# Minibinder mutants against a DUF440 domain-containing protein

Target, a DUF440 domain-containing protein: MSNVLALKFSNAEPDQLLGTLSVEEVMEVLKERVRSEVVEEVRGDYQGQIDDLECQLDEEGDWRNDAESWECDAIGLYRAIEAAIELPWTEGLPLLRQAMAEYGKDID

Starting binder: MSSSKLSEEEKEEIKNRIYKKLLKKFKKIFRKNLKKAKLNPKERAIVIRVLIKLLKIIIRIVEEIPS

Structure prediction before any mutation:
């Protein structure tokens, strides 16, 4: 079966993973870590607070203006991701951080 | 023998490969969820918030890979 036993070693260093697993297997372990962390970070927020926010958005201008700014920010982030893929990680990560600061500052 | 340890060049190449693979997968996720959020305005802020947190986690994971 798949060797996802490395998922049980959530504290394992990435170097240890590479010494034991193929690149594809390391990707699967990292993907599961990402999913788990995202679930934990937003779990308390997502269902009940979504409903509350929807009820509080009675001000038409607020959500409409937010929607237009949202699209510009989303495109900017997407373009930054496209650019970062073509760069080595040493250049791509700073570019992604700058894009998040520019296009995602209202979040978190 | 000496190949029992990864060279600095091999570590860097592997790190870049993982970095690019993670970003390519994330780009697909980003695009799919952006399309859904564009069709569902009430989900937009939450979708972007989750995607940005996911991106922050990916960046941290890549930085933690030794090179």
């Amino acid at each position: 079966m798949s060797n996802v036993l490395a998922l049980k070693f959530s504290n394992a260093e990435p170097d240890q993973l590479l010494g034991t697993l193929s690149v594809e297997e390391v990707m699967e372990v990292l993907k599961e870590r990402v999913r788990s962390e995202v679930v934990e970070e937003v779990r308390g927020d997502y269902q009940g607070q979504i409903d509350d926010l929807e009820c509080q958005l009675d001000e038409e201008g607020d959500w409409r203006n937010d929607a237009e700014s949202w699209e510009c920010d989303a495109i900017g982030l997407y373009r930054a991701i496209e650019a970062a893929i073509e760069l080595p990680w040493t250049e791509g990560l700073p570019l992604l951080r700058q894009a998040m600061a520019e296009y995602g500052k209202d979040i978190d | 023998m000496s190949s029992s340890k990864l060279s600095e060049e091999e570590k860097e190449e592997i790190k870049n490969r993982i970095y690019k693979k993670l970003l390519k997968k994330f780009k697909k996720i980003f695009r799919k969820n952006l399309k859904k959020a564009k069709l569902n305005p009430k989900e937009r802020a939450i979708v972007i918030r989750v995607l940005i947190k996911l991106l922050k986690i990916i960046i941290r994971i890549v930085e933690e890979i030794p090179s």

All structures and binding effects described here were computed, not measured.

## The target surface from Tyr78 to Asp108

E12N and K56R changed binder Glu12, which packed against and hydrogen-bonded to target Trp89, and Lys56, which touched target Met100 and paired with Asp108. The predicted grip tightened, and this mutant became the parent. Asn12 kept the hydrogen bond, binder Asn16 gained packing on Trp89, and Arg56 kept Met100 without the salt bridge. Neither mutation could be credited alone.

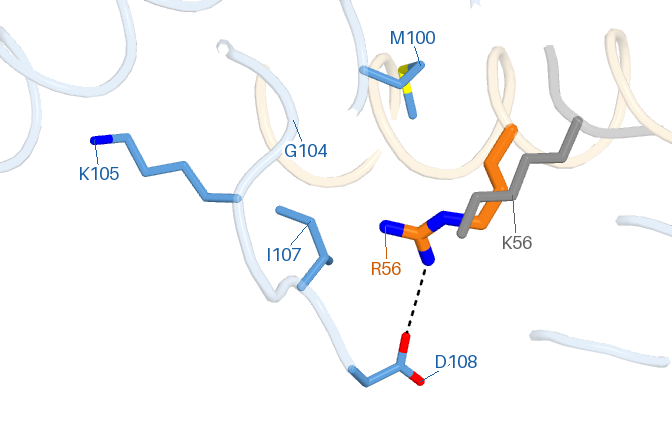
K56R near target Met100 and Asp108, with the old side chain gray, the new one orange and target residues blue. Here and below, any dashes link polar atoms that lie close in one sampled model; some don't hold up in repeat predictions, and the text doesn't count them.

K27A and R31L replaced binder Lys27, which lay against target Tyr78, Ile81 and Ile85, and Arg31, also on Tyr78. They left the modelled hold about as it was, and the parent stayed. Ala27 only grazed the patch, while Leu31 preserved the Tyr78 contact.

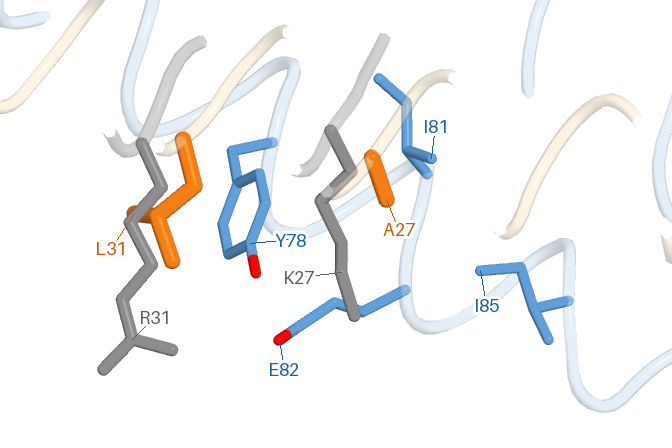
K27A and R31L beside target Tyr78, Ile81 and Ile85.

K27A alone removed the same lysine from that patch. The model suggested essentially unchanged affinity, and the mutation was not kept. Ala27 again hardly reached the target, and binder Phe30 lost target Leu77, so these contacts seemed dispensable.

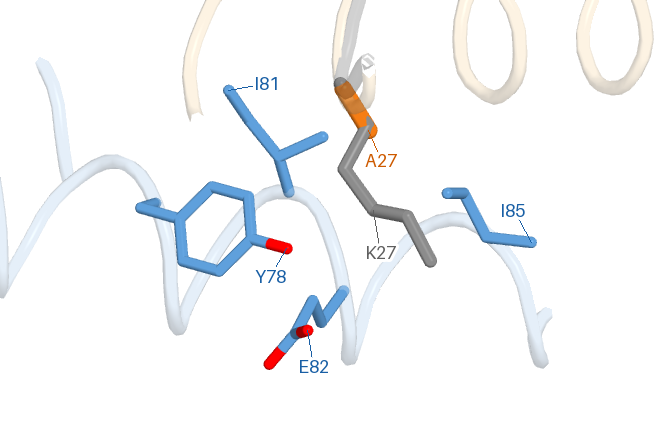
K27A beside target Tyr78, Ile81 and Ile85.

R31I and L54F altered binder Arg31, on target Tyr78, and Leu54, then without a stable partner. Given both, binding was expected to be about the same, and the parent stood. Phe54 found no lasting contact. Ile31 still met Tyr78, suggesting that this contact needed no charge.

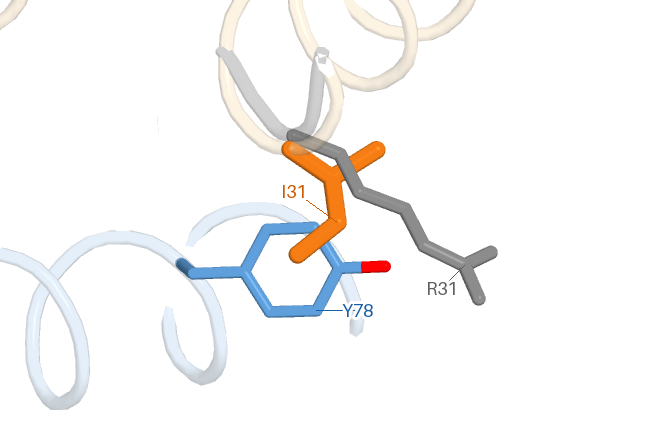
R31I beside target Tyr78.

K24L, R31L and L51A changed binder Lys24, on target Ile85, Arg31, on target Tyr78, and Leu51, which had no consistent contact. The mutant was predicted to bind better and became the parent. Both new leucines kept the old partners, Ala51 brushed target Leu77, and binder Leu34 gained target Trp70. Leucine plausibly suited the nonpolar surface, though no mutation's share was isolated.

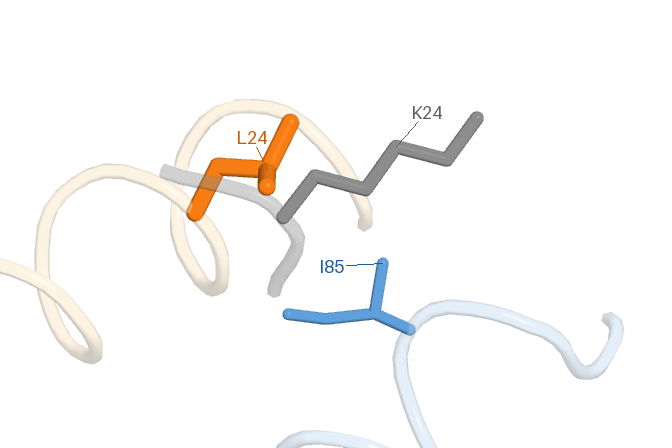
K24L beside target Ile85.

## The helical faces and the binder's N-terminal loop

R44A and L55R replaced binder Arg44, which packed against target Trp70 and made a backbone hydrogen bond to it, and Leu55, which touched target Leu77 and Met100. The computed outcome was a large loss of engagement, and both were dropped. The binder could no longer be placed reliably. Burying a charge among nonpolar residues was a likely cause, as was stripping the packing from Trp70.

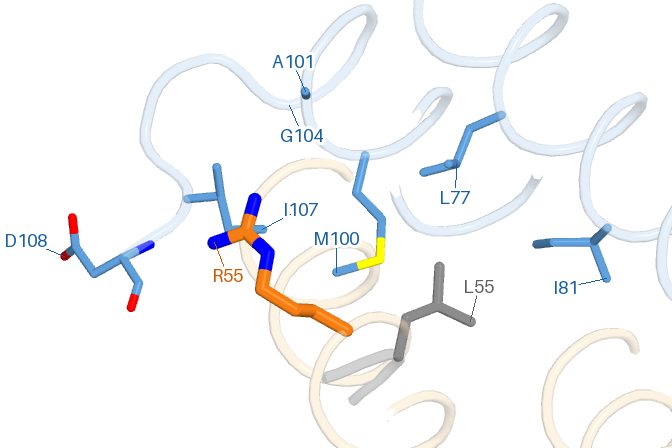
L55R laid onto the parent's pose, near target Leu77, Ile81 and Met100.

L6F and N33T changed binder Leu6, a loop residue on target Leu18, and Asn33, which grazed target Tyr46. The predicted grip loosened sharply, and neither was kept. Both new residues lacked stable contacts, and the binder shifted, its Ile14 and Ile18 losing packing. The bulkier ring may have fitted poorly beside Leu18.

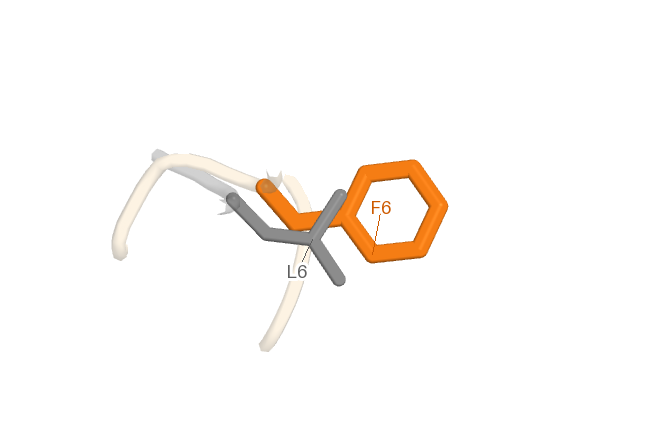
L6F with the parent laid onto the new pose and no target residue close enough to draw.

L23V shortened binder Leu23, which nestled against target Ala84, Ile85 and Leu96. It left the modelled hold looser and was discarded. In a shifted pose Val23 reached only Ile85, suggesting that leucine's length was needed to span the patch.

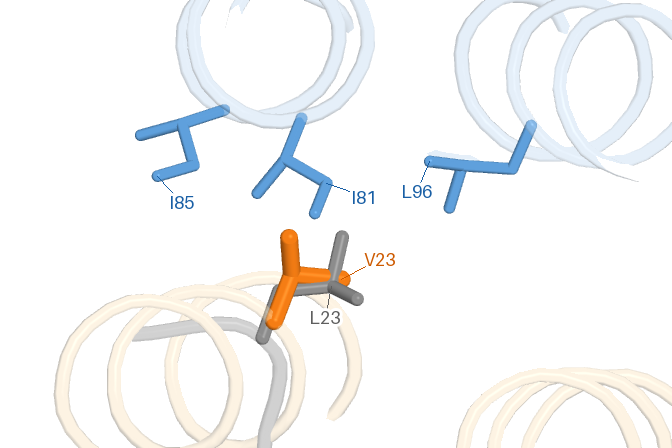
L23V near target Ile81, Ile85 and Leu96, with the parent laid onto the new pose.

L24V and E63D shortened binder Leu24, on target Ile85, and Glu63, which touched target Leu93 and formed a salt bridge with Arg97. The model suggested lower affinity, so the parent stayed. Val24 kept Ile85, while Asp63 kept the bridge but lost Leu93. Glutamate's extra methylene may have mattered, although the valine could also have contributed.

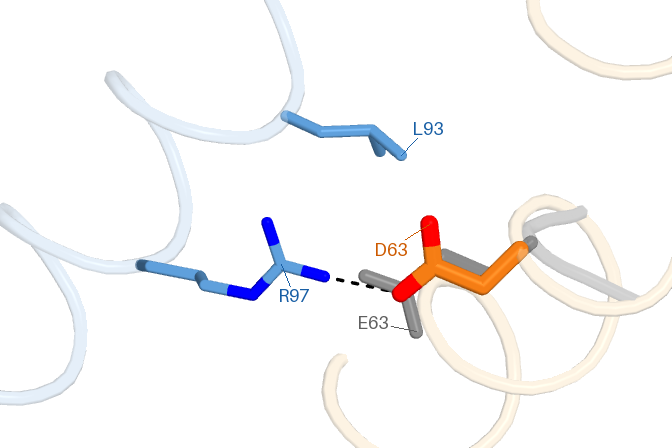
E63D near target Leu93 and Arg97, with the parent laid onto the new pose.

L54S replaced binder Leu54, which in this parent rested on target Val38 and Val42. Given this mutation, the model expected improved binding, and the mutant became the parent. Ser54 only skimmed target Val34, but the binder shifted, bringing its Leu55 onto target Ile81 and its Val62 onto target Trp89 while shedding some N-terminal contacts. A small residue may have allowed a reseating that leucine and phenylalanine did not.

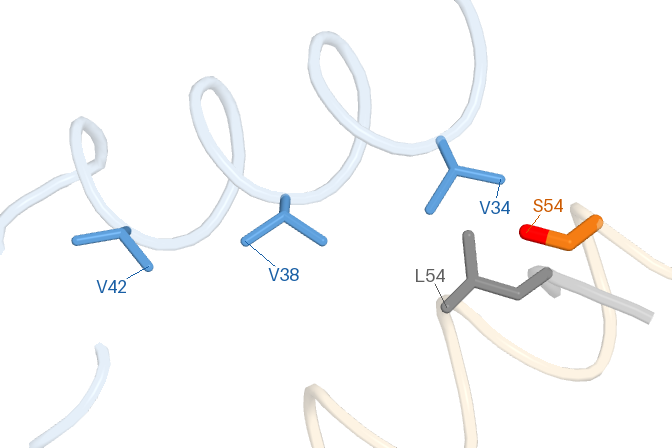
L54S near target Val34, Val38 and Val42.

## Around target Trp70 and Trp89

L34I changed binder Leu34, which lay on target Trp70 and Ala74. The mutant was predicted to bind worse and was set aside. Ile34 kept both partners, but the pose moved and binder Ala37 left Trp70. Branching nearer the backbone probably disturbed the fit.

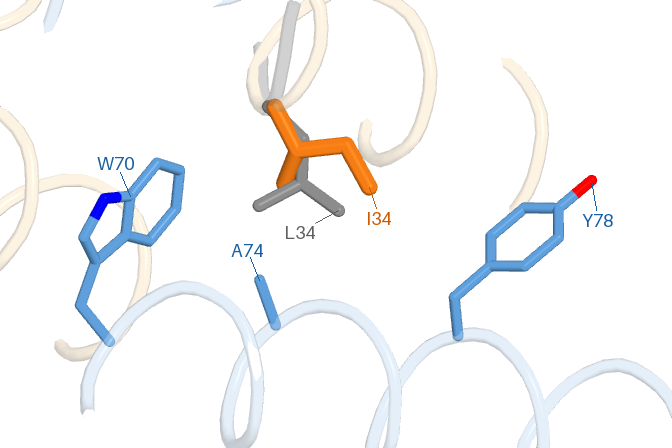
L34I near target Trp70 and Ala74, with the parent laid onto the new pose.

K11L, Y19V and K53E came together. Binder Lys11 had no stable partner, Tyr19 hydrogen-bonded to the backbone of target Ala84 and packed against Pro88, Trp89 and Leu93, and binder Lys53 paired with target Glu41. The predicted outcome was a large loss, and none was kept. Val19 retained only Trp89, while Leu11 and Glu53 made no lasting contact. Losing the ring and reversing a charge near Glu41 probably both hurt.

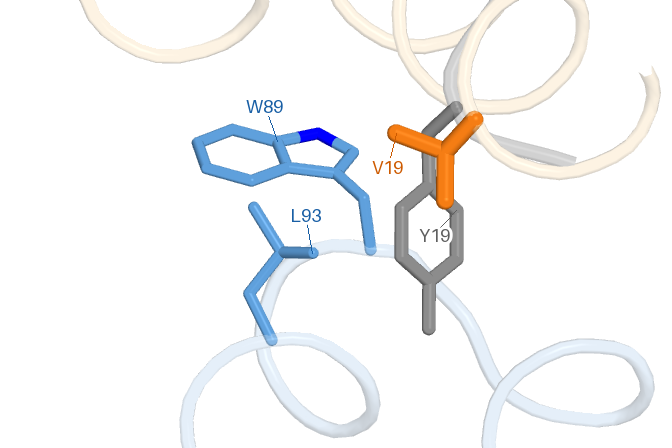
Y19V near target Trp89 and Leu93, with the parent laid onto the new pose.

N33A and R44L replaced binder Asn33, now without a steady partner, and Arg44, on target Trp70. The computed grip loosened, and the parent stood. Leu44 touched target Trp70 and Glu71, but the pose shifted, the backbone hydrogen bond disappeared, and binder Leu34 and Ala37 left Trp70. Arginine may have helped organize this cluster.

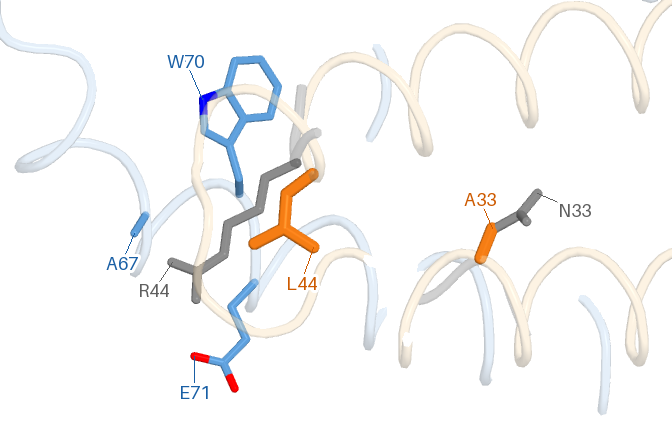
R44L and N33A with target Ala67, Trp70 and Glu71, the parent laid onto the new pose.

Y19G removed the binder's tyrosine ring from target Ala84, Pro88, Trp89 and Leu93. It left the predicted hold looser and was dropped. Gly19 scarcely met Trp89, and in the shifted pose binder Asn12 and Asn16 lost contacts there. The ring apparently steadied its neighbors, and glycine may also have weakened the helix.

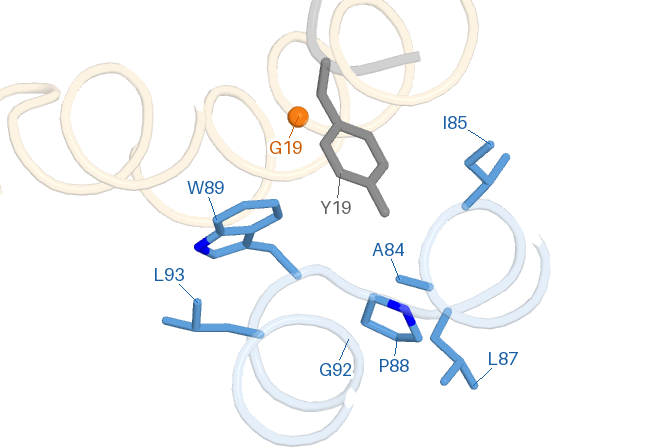
Y19G among target Ala84, Pro88, Trp89 and Leu93.

K42E reversed the charge of binder Lys42, which had no consistent target contact. The model suggested far lower affinity, and the parent stayed. Glu42 settled on target Trp63 as the pose moved, and binder Leu34, Ala37 and Arg44 lost interactions with target Trp70. Repulsion from nearby target acids such as Glu60 was possible, but the contacts did not establish the cause.

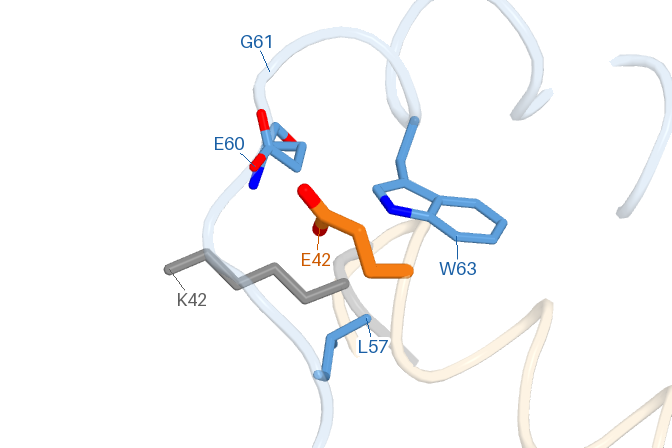
K42E near target Glu60 and Trp63, with the parent laid onto the new pose.

R44L and L55I changed binder Arg44, on target Trp70, and Leu55, on target Leu77, Ile81 and Met100. The mutant was predicted to bind much worse and was discarded. The pose shifted, the Trp70 cluster again came loose, and Ile55 traded target Leu77 for Leu96. The loss exceeded that of N33A with R44L, hinting that isoleucine added a cost.

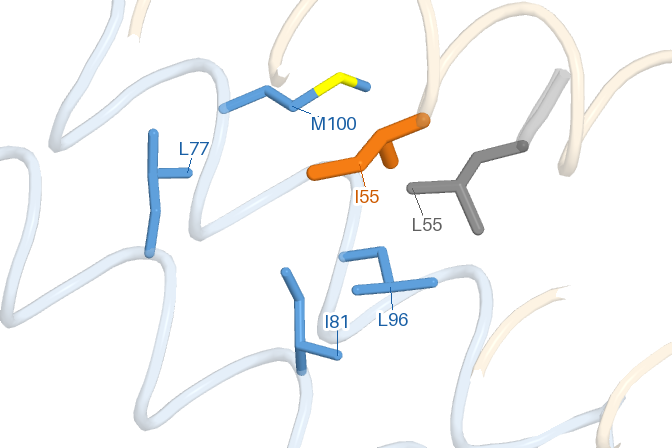
L55I among target Leu77, Ile81, Leu96 and Met100.

Y19G and L22F took binder Tyr19 from its site beside target Trp89 and enlarged binder Leu22, on target Met27. The modelled outcome was weaker engagement, and neither was kept. Phe22 added target Val26, but the pose shifted and Gly19 only brushed Trp89. The new ring apparently did not compensate for the tyrosine.

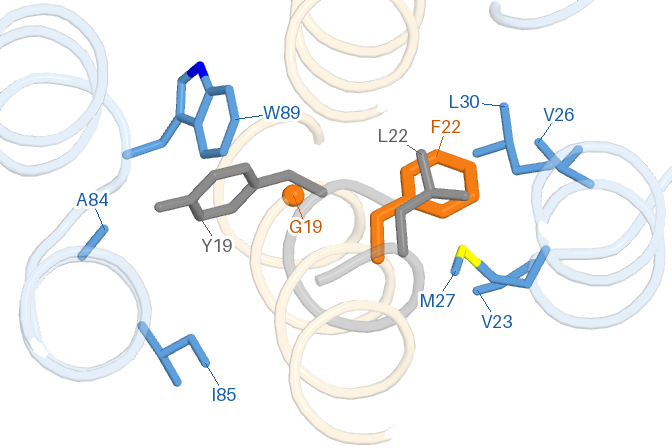
Y19G and L22F near target Val26, Met27 and Trp89.

## The whole interface

The best design carried E12N, K24L, R31L, L51A, L54S and K56R. It had a confidently modelled interface and was predicted to bind far better than the starting binder.

Final binder: MSSSKLSEEEKNEIKNRIYKKLLLKFKKIFLKNLKKAKLNPKERAIVIRVAIKSLRIIIRIVEEIPS

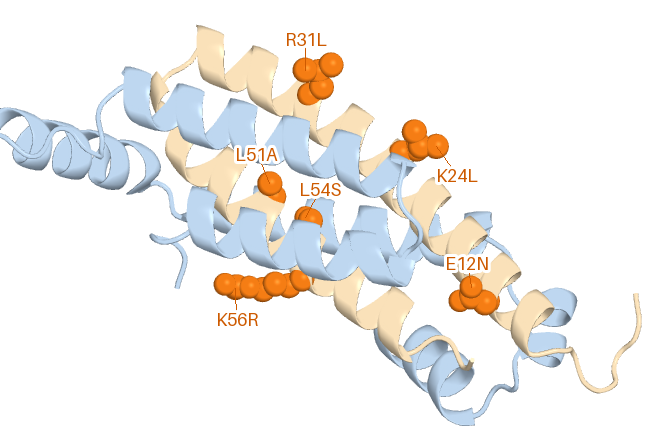
The final complex, with the target pale blue, the binder pale orange and mutated side chains as orange spheres.

The predictions favored a nonpolar binder face anchored at two target tryptophans. Around target Trp89, they favored tyrosine at binder position 19, supported by hydrogen bonds from Asn12 and Asn16. Around target Trp70, they favored binder Leu34 and Arg44. Between these sites, leucine suited binder position 23 and, judging from combined mutations, 24 and 55. Binder Lys53 and Glu63 supplied salt bridges to target Glu41 and Arg97. Binder position 54 did best with a small serine, while 27 tolerated alanine and 31 accepted leucine or isoleucine.

The predictions disfavored removing the binder's Tyr19 ring, putting β-branched residues at 23 or 34, and placing glutamate at 42. Arginine or isoleucine at 55, glutamate at 53, aspartate at 63 and phenylalanine at 6 also accompanied predicted losses, though each was tried only alongside other mutations.